Redesigning a nanobody against a DUF5082 domain-containing protein

The surface this nanobody covers on its target, a DUF5082 domain-containing protein, is mostly helical and mixes greasy side chains with glutamates.

Target sequence: MLSKYYPEIMKIQLREFKRLSKAHEKAIERLMKMNEPDNMQSHTTQRYWQTHNKIEQCEKEMRTIIEELNELEKRFHWLDNLHQERFHFLTKDEELFKKITGLMDIYK

Starting nanobody: EVQLVESGGGVVQPGGSLRLSCVASRIDFSRRRVAWYRQTPGNQRDWLATIIAPFAKVYADSVKGRFTVSRDNAKNTVYLQMNSLRPEDTALYYCRDLNGNYWGQGTLVTVSS

Predicted complex (target, then binder):
Amino acid sequence: MLSKYYPEIMKIQLREFKRLSKAHEKAIERLMKMNEPDNMQSHTTQRYWQTHNKIEQCEKEMRTIIEELNELEKRFHWLDNLHQERFHFLTKDEELFKKITGLMDIYK
Amino acid sequence: EVQLVESGGGVVQPGGSLRLSCVASRIDFSRRRVAWYRQTPGNQRDWLATIIAPFAKVYADSVKGRFTVSRDNAKNTVYLQMNSLRPEDTALYYCRDLNGNYWGQGTLVTVSS
């Protein structure tokens, strides 16, 4: 019974990871385009640190998802049985698939 | 003392390739946010690429598809692979540790026929 829900659980986590990954990259771009020490006055400084904190929060949340995916893999061996081809097929995004599986290996 | 040292700059023809290196001492790049910048005379430094291992590599629109940032943790080195170089890529290239705000001295890239 629970085994038929693993693709749906994985799909939800992959969708959330994709959202976080895009937000992370956008926040990095925003931070890198901001003025730095010479313009550390008032609202500019506040926006700079808010962007910095957004980057850190995205990284924390993405790591949490990766650790949950690794726990699912450990418990159910779903990647071994479904293999990378089926996982890739479900996401339909080869770059995202490579990123997630690479991070799963790093955070095992 | 923390030091970042860029190398790999030189003279190359348009369409050519170069790989720049940034080697760090006294800090561990495997846990750092590292960026590449370039500067032309009379202009401010332009951001090119950022690597935040293991999560992200992000590029400025001007270099997407041509430049690739990468890391070798065993050598404590970050690379910038530059392909399809154009004369407007001529600049002094810097690496920067974003966590500690350390800069290297820069390495000169000249793209000319």

Numbering runs sequentially along each chain rather than following an antibody scheme. All structures and effects on binding here are computed, and none is measured. Each candidate makes one or more swaps in the parent sequence, the best nanobody so far, and is compared with it.

Candidate 1. What does R33A, in CDR1, do to binding? Prediction: computed binding holds about level, so the parent sequence stays. Binder R33 lies against target I55 and forms a salt bridge with E59, whereas alanine only grazes target L31 and Y48. The nanobody shifts, and its R31 gains bonds to target H52, N53 and E56, which may offset the loss.

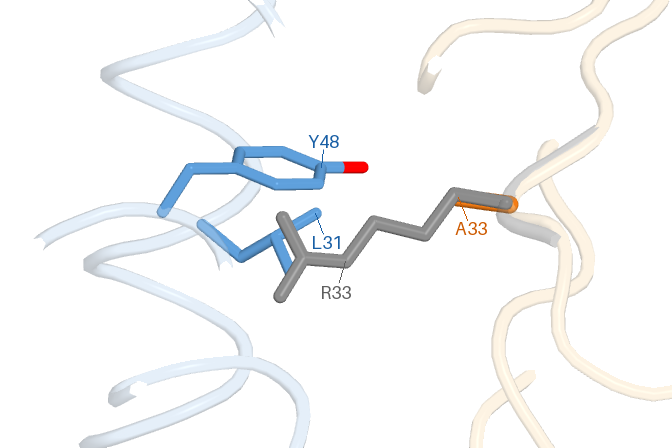
R33A near target L31 and Y48, with the old binder laid onto the new pose, the old side chain gray, the new one orange and target residues blue. Dashes in these pictures mark polar contacts in a single prediction; the text goes by what most predictions agree on, which may be fewer bonds.

Candidate 2. How does R31G/I52V, spanning CDR1 and CDR2, fare? Prediction: computed binding goes up, and this becomes the parent sequence. Neither arginine nor glycine at binder position 31 holds a steady contact. The smaller valine keeps isoleucine's contact with target I28 and adds H24, but neither swap can be credited alone.

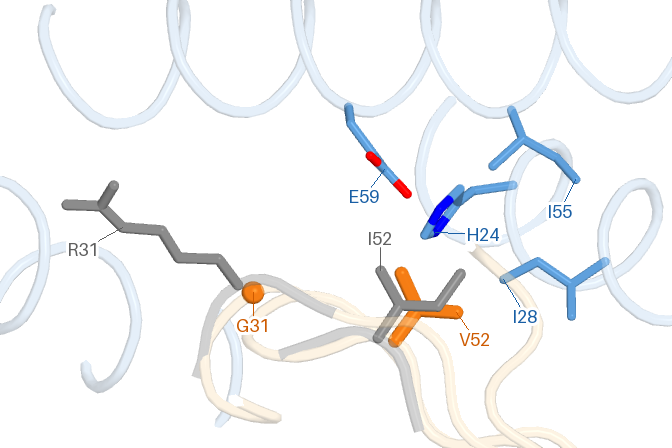
R31G/I52V with target H24, I28, I55 and E59.

Candidate 3. What follows from A56D/R96Q/L98E, in CDR2 and CDR3? Prediction: computed binding goes down sharply, and no reliable pose emerges. In the parent sequence, A56 brushes target E25 and its neighbors, R96 pairs with target E36, and L98 rests on target M32. Removing a positive charge and adding two negative ones probably suits this acidic, partly greasy surface poorly.

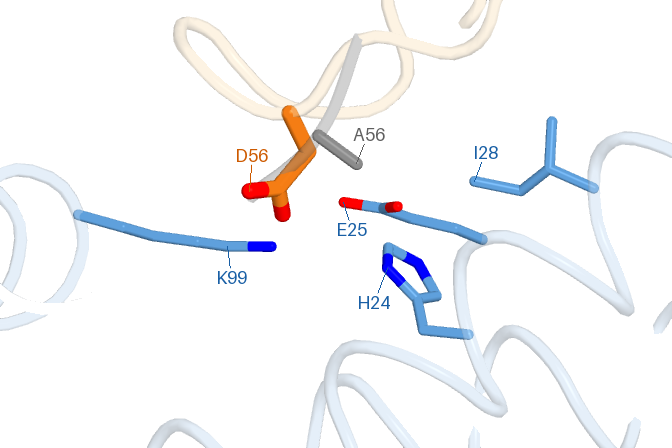
A56D laid onto the earlier pose, near target H24, E25, I28 and K99.

Candidate 4. And V52Y/R96F/L98A, in the same two loops? Prediction: computed binding goes down. Tyrosine trades valine's contacts with target H24 and I28 for a hydrogen bond to E59, while binder R33 loses its salt bridge to that glutamate. Phenylalanine lies against target N35 instead of pairing with E36, and alanine still touches M32. The two lost charge pairs may outweigh the new contacts.

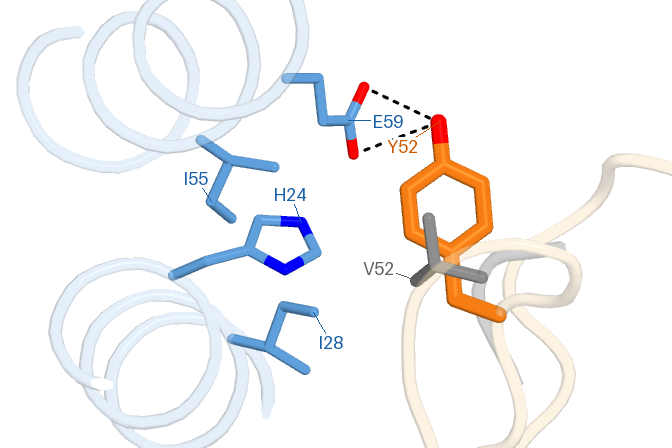
V52Y with target H24, I28, I55 and E59.

Candidate 5. Does N99D, in CDR3, make a difference? Prediction: computed binding is essentially unchanged, and the swap is not kept. Neither asparagine nor aspartate touches the target steadily here, so the added charge seems to have little to act on.

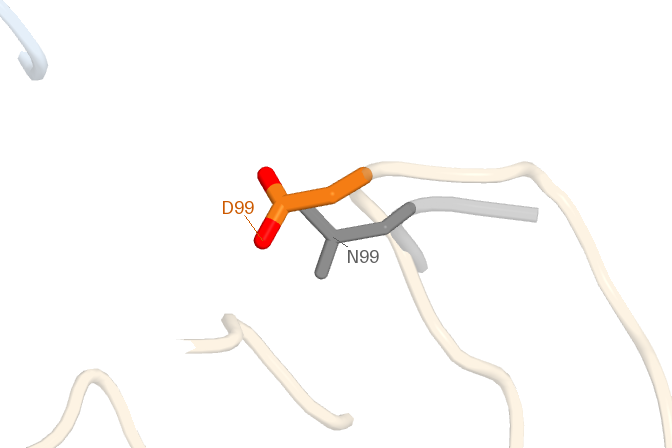
N99D, with no target residue close enough to draw.

Candidate 6. What about R33N/A56T/L98R, one swap in each CDR? Prediction: computed binding goes far down, leaving the pose uncertain. Asparagine is shorter than R33, which reaches target H52, I55 and E59, and lacks its charge. Threonine adds bulk at the binder's lightly touching A56, and arginine puts a charge where leucine meets target M32. Any of these could contribute.

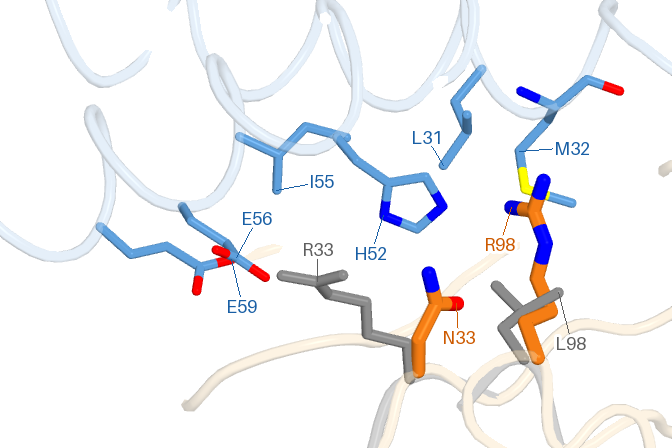
R33N and L98R laid onto the earlier pose, with target L31, M32, H52 and E59.

Candidate 7. How does K57P/N99D, in CDR2 and CDR3, compare? Prediction: computed binding goes down steeply. Neither position has a steady contact before or after, yet binder R33, Y37 and V52 lose hold of target H52, M32 and I28, respectively. Since N99D alone is neutral, proline is the likely cause, perhaps because its ring constrains the CDR2 backbone.

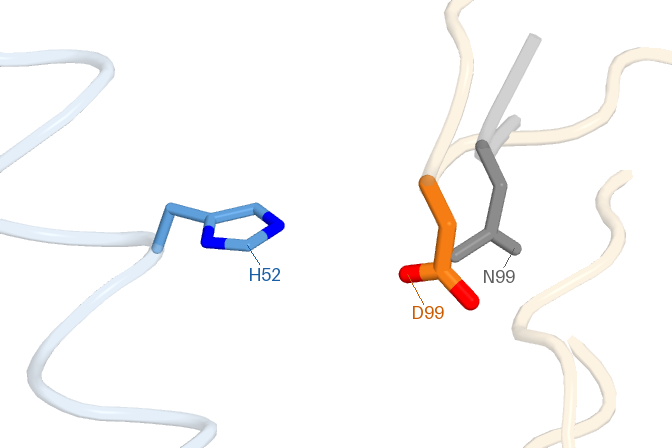
N99D near target H52.

Candidate 8. Where does R33V/F55G/L98V, across all three CDRs, lead? Prediction: computed binding goes down heavily, with no dependable pose. Binder F55 normally nestles among target H24, E59, M62, L103 and Y107, and glycine has no side chain to fill that space. The valines also remove the salt bridge to target E59 and shorten the reach toward M32, so the cause may be shared.

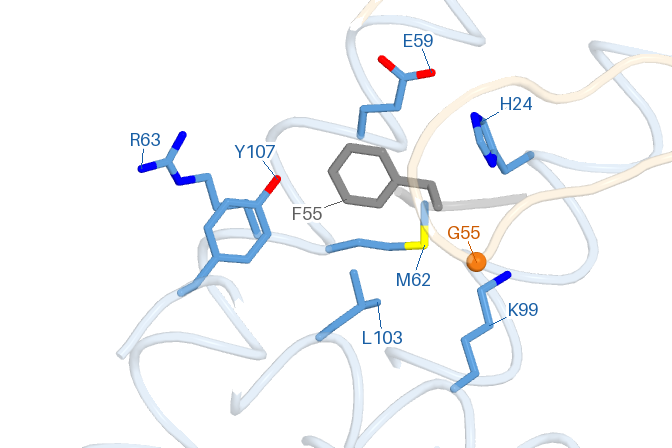
F55G laid onto the earlier pose, among target H24, E59, M62, L103 and Y107.

Candidate 9. What happens with F55N/L98F/N101F, in CDR2 and CDR3? Prediction: computed binding goes a long way down, and the model cannot place the nanobody confidently. Polar asparagine seems a poor substitute for a ring against target M62, L103 and Y107. The new phenylalanines may also crowd the interface, one replacing leucine on target M32, the other at a position without steady contacts.

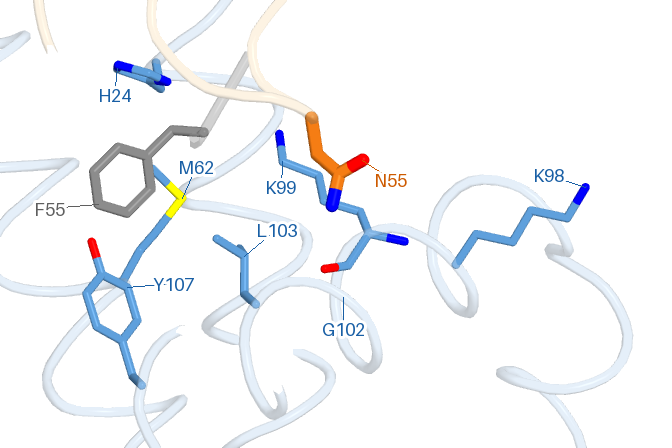
F55N laid onto the earlier pose, near target M62, K99, L103 and Y107.

Candidate 10. What is the effect of T50I/P54M, both in CDR2? Prediction: computed binding goes down. Isoleucine adds target M32 to threonine's contact with I28. Methionine keeps proline's contacts with target L103 and Y107, loses I106, and reaches E59, M62 and R63. The pose shifts and binder F55 leaves target H24, E59 and M62, suggesting that methionine competes for the ring's space.

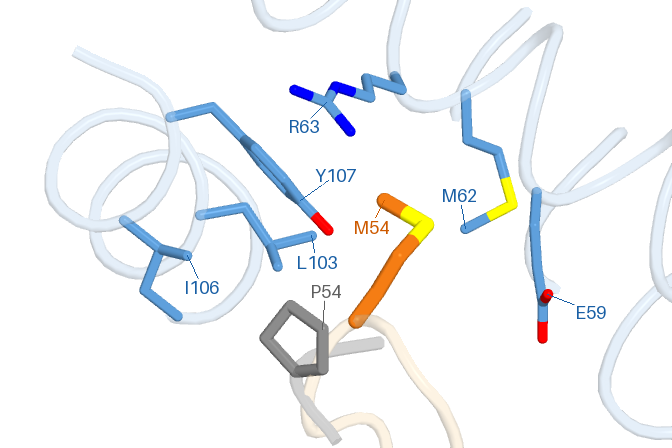
P54M with target E59, M62, R63, L103, I106 and Y107.

Candidate 11. How does F29L/V58L/N99D, with a swap in each CDR, turn out? Prediction: computed binding goes up, and all three swaps enter the parent sequence. Binder position 29 still has no steady contact. L58 keeps valine's contacts with target E25 and I28 but leaves E29. D99 now hydrogen-bonds to target H52, despite the like charge of nearby E56, and binder A35 and Y37 gain contacts around target M32. Because N99D alone is neutral, the gain probably needs at least one of the leucines.

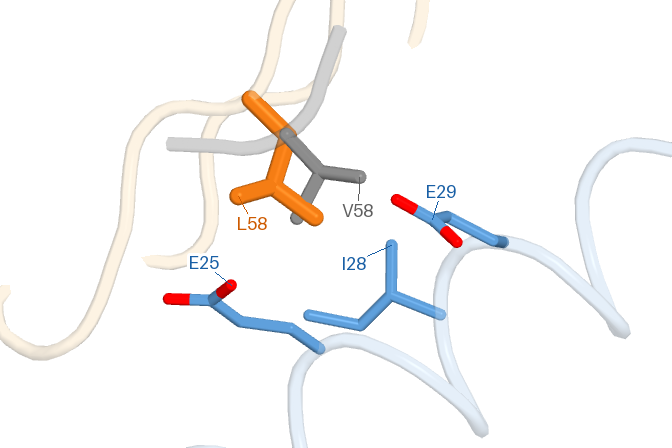
V58L with target E25, I28 and E29.

Candidate 12. What does R96H do in CDR3? Prediction: computed binding goes down sharply. In the current parent sequence, R96 hydrogen-bonds to the backbone of target M34, while the shorter histidine only skims N35. Binder A35, Y37 and R45 also lose contacts with target M32 and N35, so arginine's reach may anchor this whole edge.

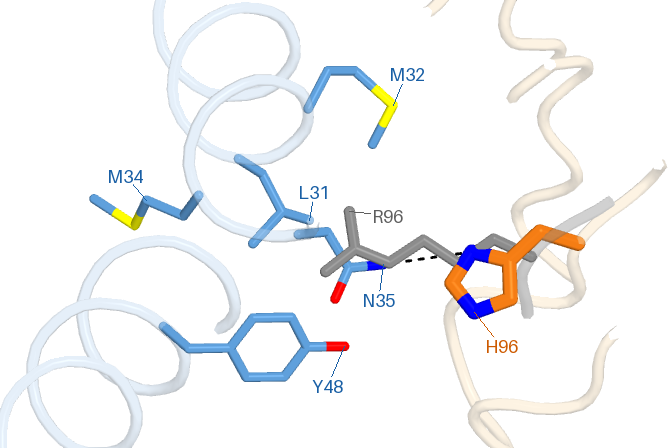
R96H with target L31, M32, M34, N35 and Y48.

Candidate 13. And R96W/D97I/D99N, all within CDR3? Prediction: computed binding goes down. Tryptophan gives up the bond to target M34 and only brushes M32, N35 and Y48. Isoleucine loses aspartate's faint contact with target Y48. N99 engages target Y48, W49 and H52, but that apparently cannot compensate for losing arginine and several contacts elsewhere.

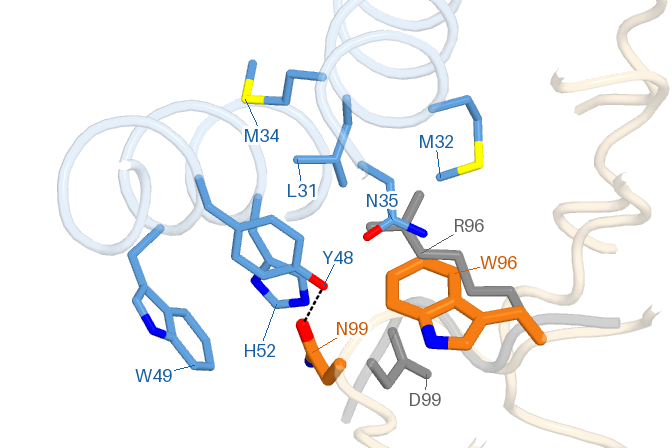
R96W and D99N with target M34, N35, Y48, W49 and H52.

Candidate 14. Does L58I, an exchange of isomers in CDR2, matter? Prediction: computed binding goes down. Isoleucine keeps target E25 and I28 and adds E29, much like the earlier valine, while binder A35, Y37 and R45 lose contacts with target M32 and N35. Branching next to the backbone may seat the nanobody less well.

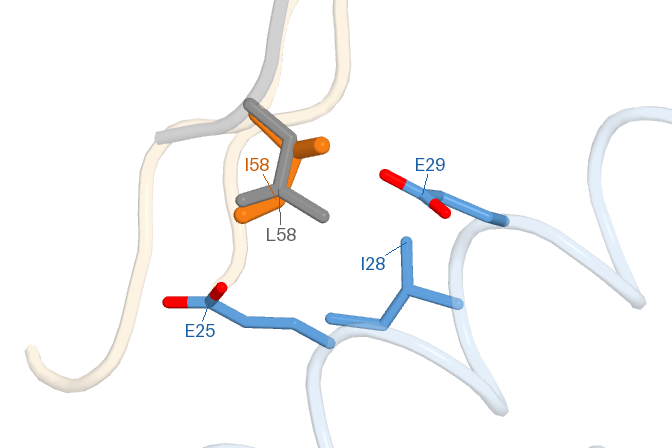
L58I with target E25, I28 and E29.

Candidate 15. What about L58S at the same position? Prediction: computed binding goes down. Leucine lies against target E25 and I28, whereas small, polar serine scarcely reaches I28. Taken with isoleucine, this suggests that both greasy bulk and shape count here.

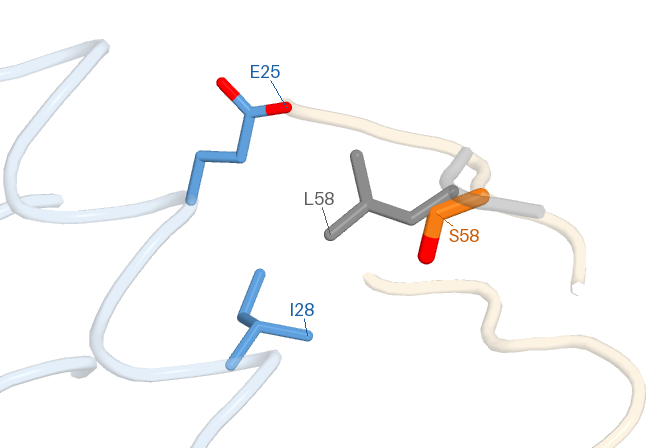
L58S with target E25 and I28.

Candidate 16. How does R33Y/P54L/F55I, in CDR1 and CDR2, fare? Prediction: computed binding goes far down, without a trustworthy pose. Tyrosine cannot replace the salt bridges that R33 now makes with target E56 and E59. Leucine and isoleucine are still greasy, but may fit around target L103 and Y107 less well than the two rings they replace.

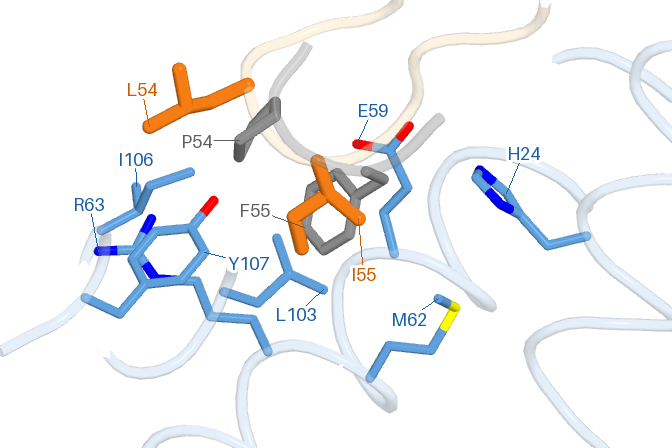
P54L and F55I with target E59, M62, L103, I106 and Y107.

Candidate 17. What comes of T50E, in CDR2? Prediction: computed binding goes down steeply, and no convincing pose remains. Threonine sits against target I28 and M32. Glutamate would push a longer, charged side chain into this greasy patch, where shedding its water is probably costly.

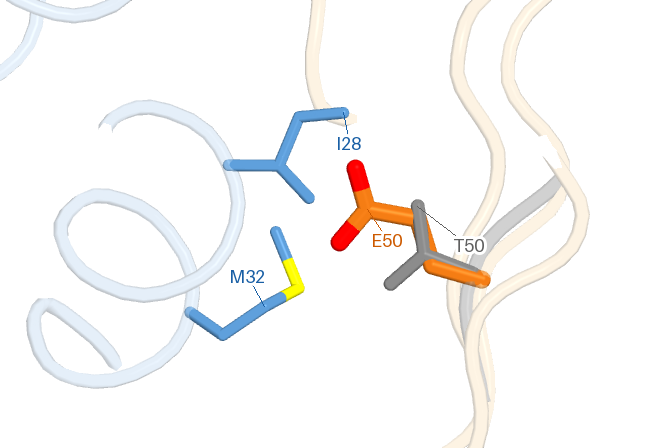
T50E laid onto the earlier pose, beside target I28 and M32.

Candidate 18. What does V52I, restoring the starting residue in CDR2, do? Prediction: computed binding goes up, making this the parent sequence. Both side chains rest on target I28, and binder T50 loses its contact with target M32, so the contacts do not explain the gain. The extra carbon may simply fill the space better.

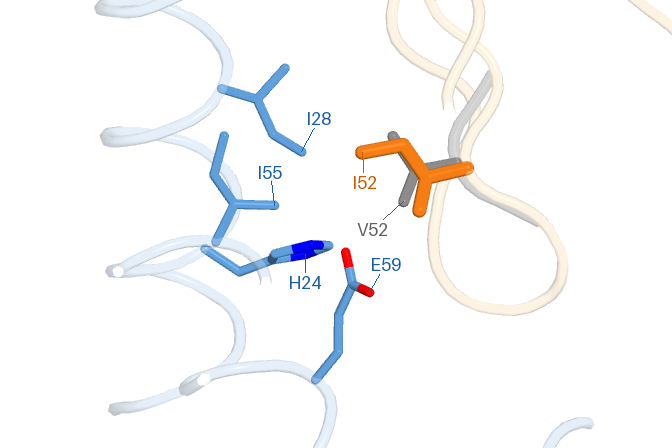
V52I with target H24, I28, I55 and E59.

Candidate 19. What results from I52V/L98P/D99F, in CDR2 and CDR3? Prediction: computed binding goes down heavily, and the pose is unresolved. Valine undoes the previous gain beside target I28. Binder L98 lies on target L31 and M32 and makes a backbone hydrogen bond to Y48, an arrangement proline could distort. Phenylalanine cannot keep aspartate's hydrogen bond to target H52.

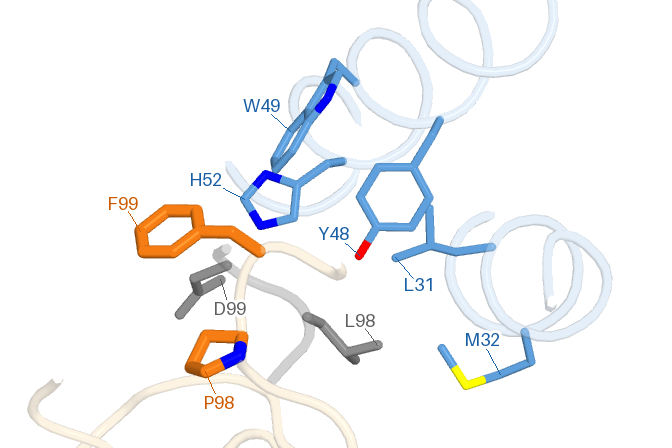
L98P and D99F laid onto the earlier pose, with target L31, M32, Y48, W49 and H52.

The best design overall is candidate 18, which differs from the start by F29L/R31G/V58L/N99D. Its computed binding is far above that of the starting nanobody, and its interface is predicted with confidence.

Final nanobody: EVQLVESGGGVVQPGGSLRLSCVASRIDLSGRRVAWYRQTPGNQRDWLATIIAPFAKLYADSVKGRFTVSRDNAKNTVYLQMNSLRPEDTALYYCRDLDGNYWGQGTLVTVSS

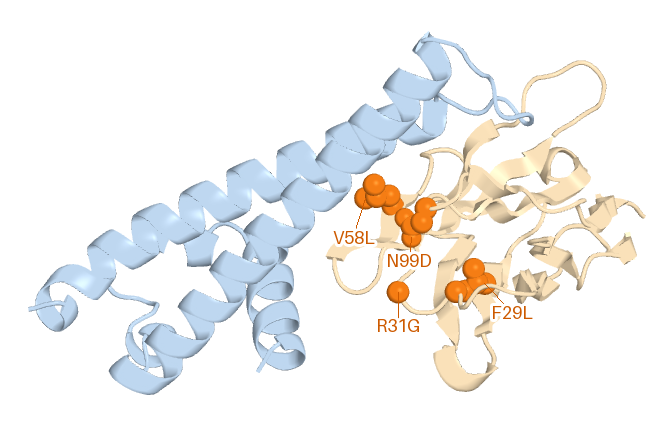
The whole final complex, with the target pale blue, the binder pale orange and side chains that differ from the start as orange spheres.

The predictions favor covering two greasy patches on this target. Around target I28, L31 and M32, they favor uncharged side chains of well-matched shape: binder T50, I52, L58 and L98, supported by framework Y37 and W47. At target M62, L103, I106 and Y107, they favor compact P54 beside aromatic F55. Every candidate that replaces binder P54, F55 or L98 does worse, though always with other swaps present.

Among polar contacts, the predictions favor long, hydrogen-bonding arginine at binder position 96, reaching the target loop at M34. Binder R33 complements target E56 and E59, although alanine is tolerated in the starting design, where R31 can step in. Binder position 99 meets target H52 with either aspartate or asparagine.

The clearest swaps to avoid are glutamate at binder position 50, histidine at 96, isoleucine or serine at 58, and probably proline at 57. New contacts alone do not ensure better computed binding, especially when they displace existing ones.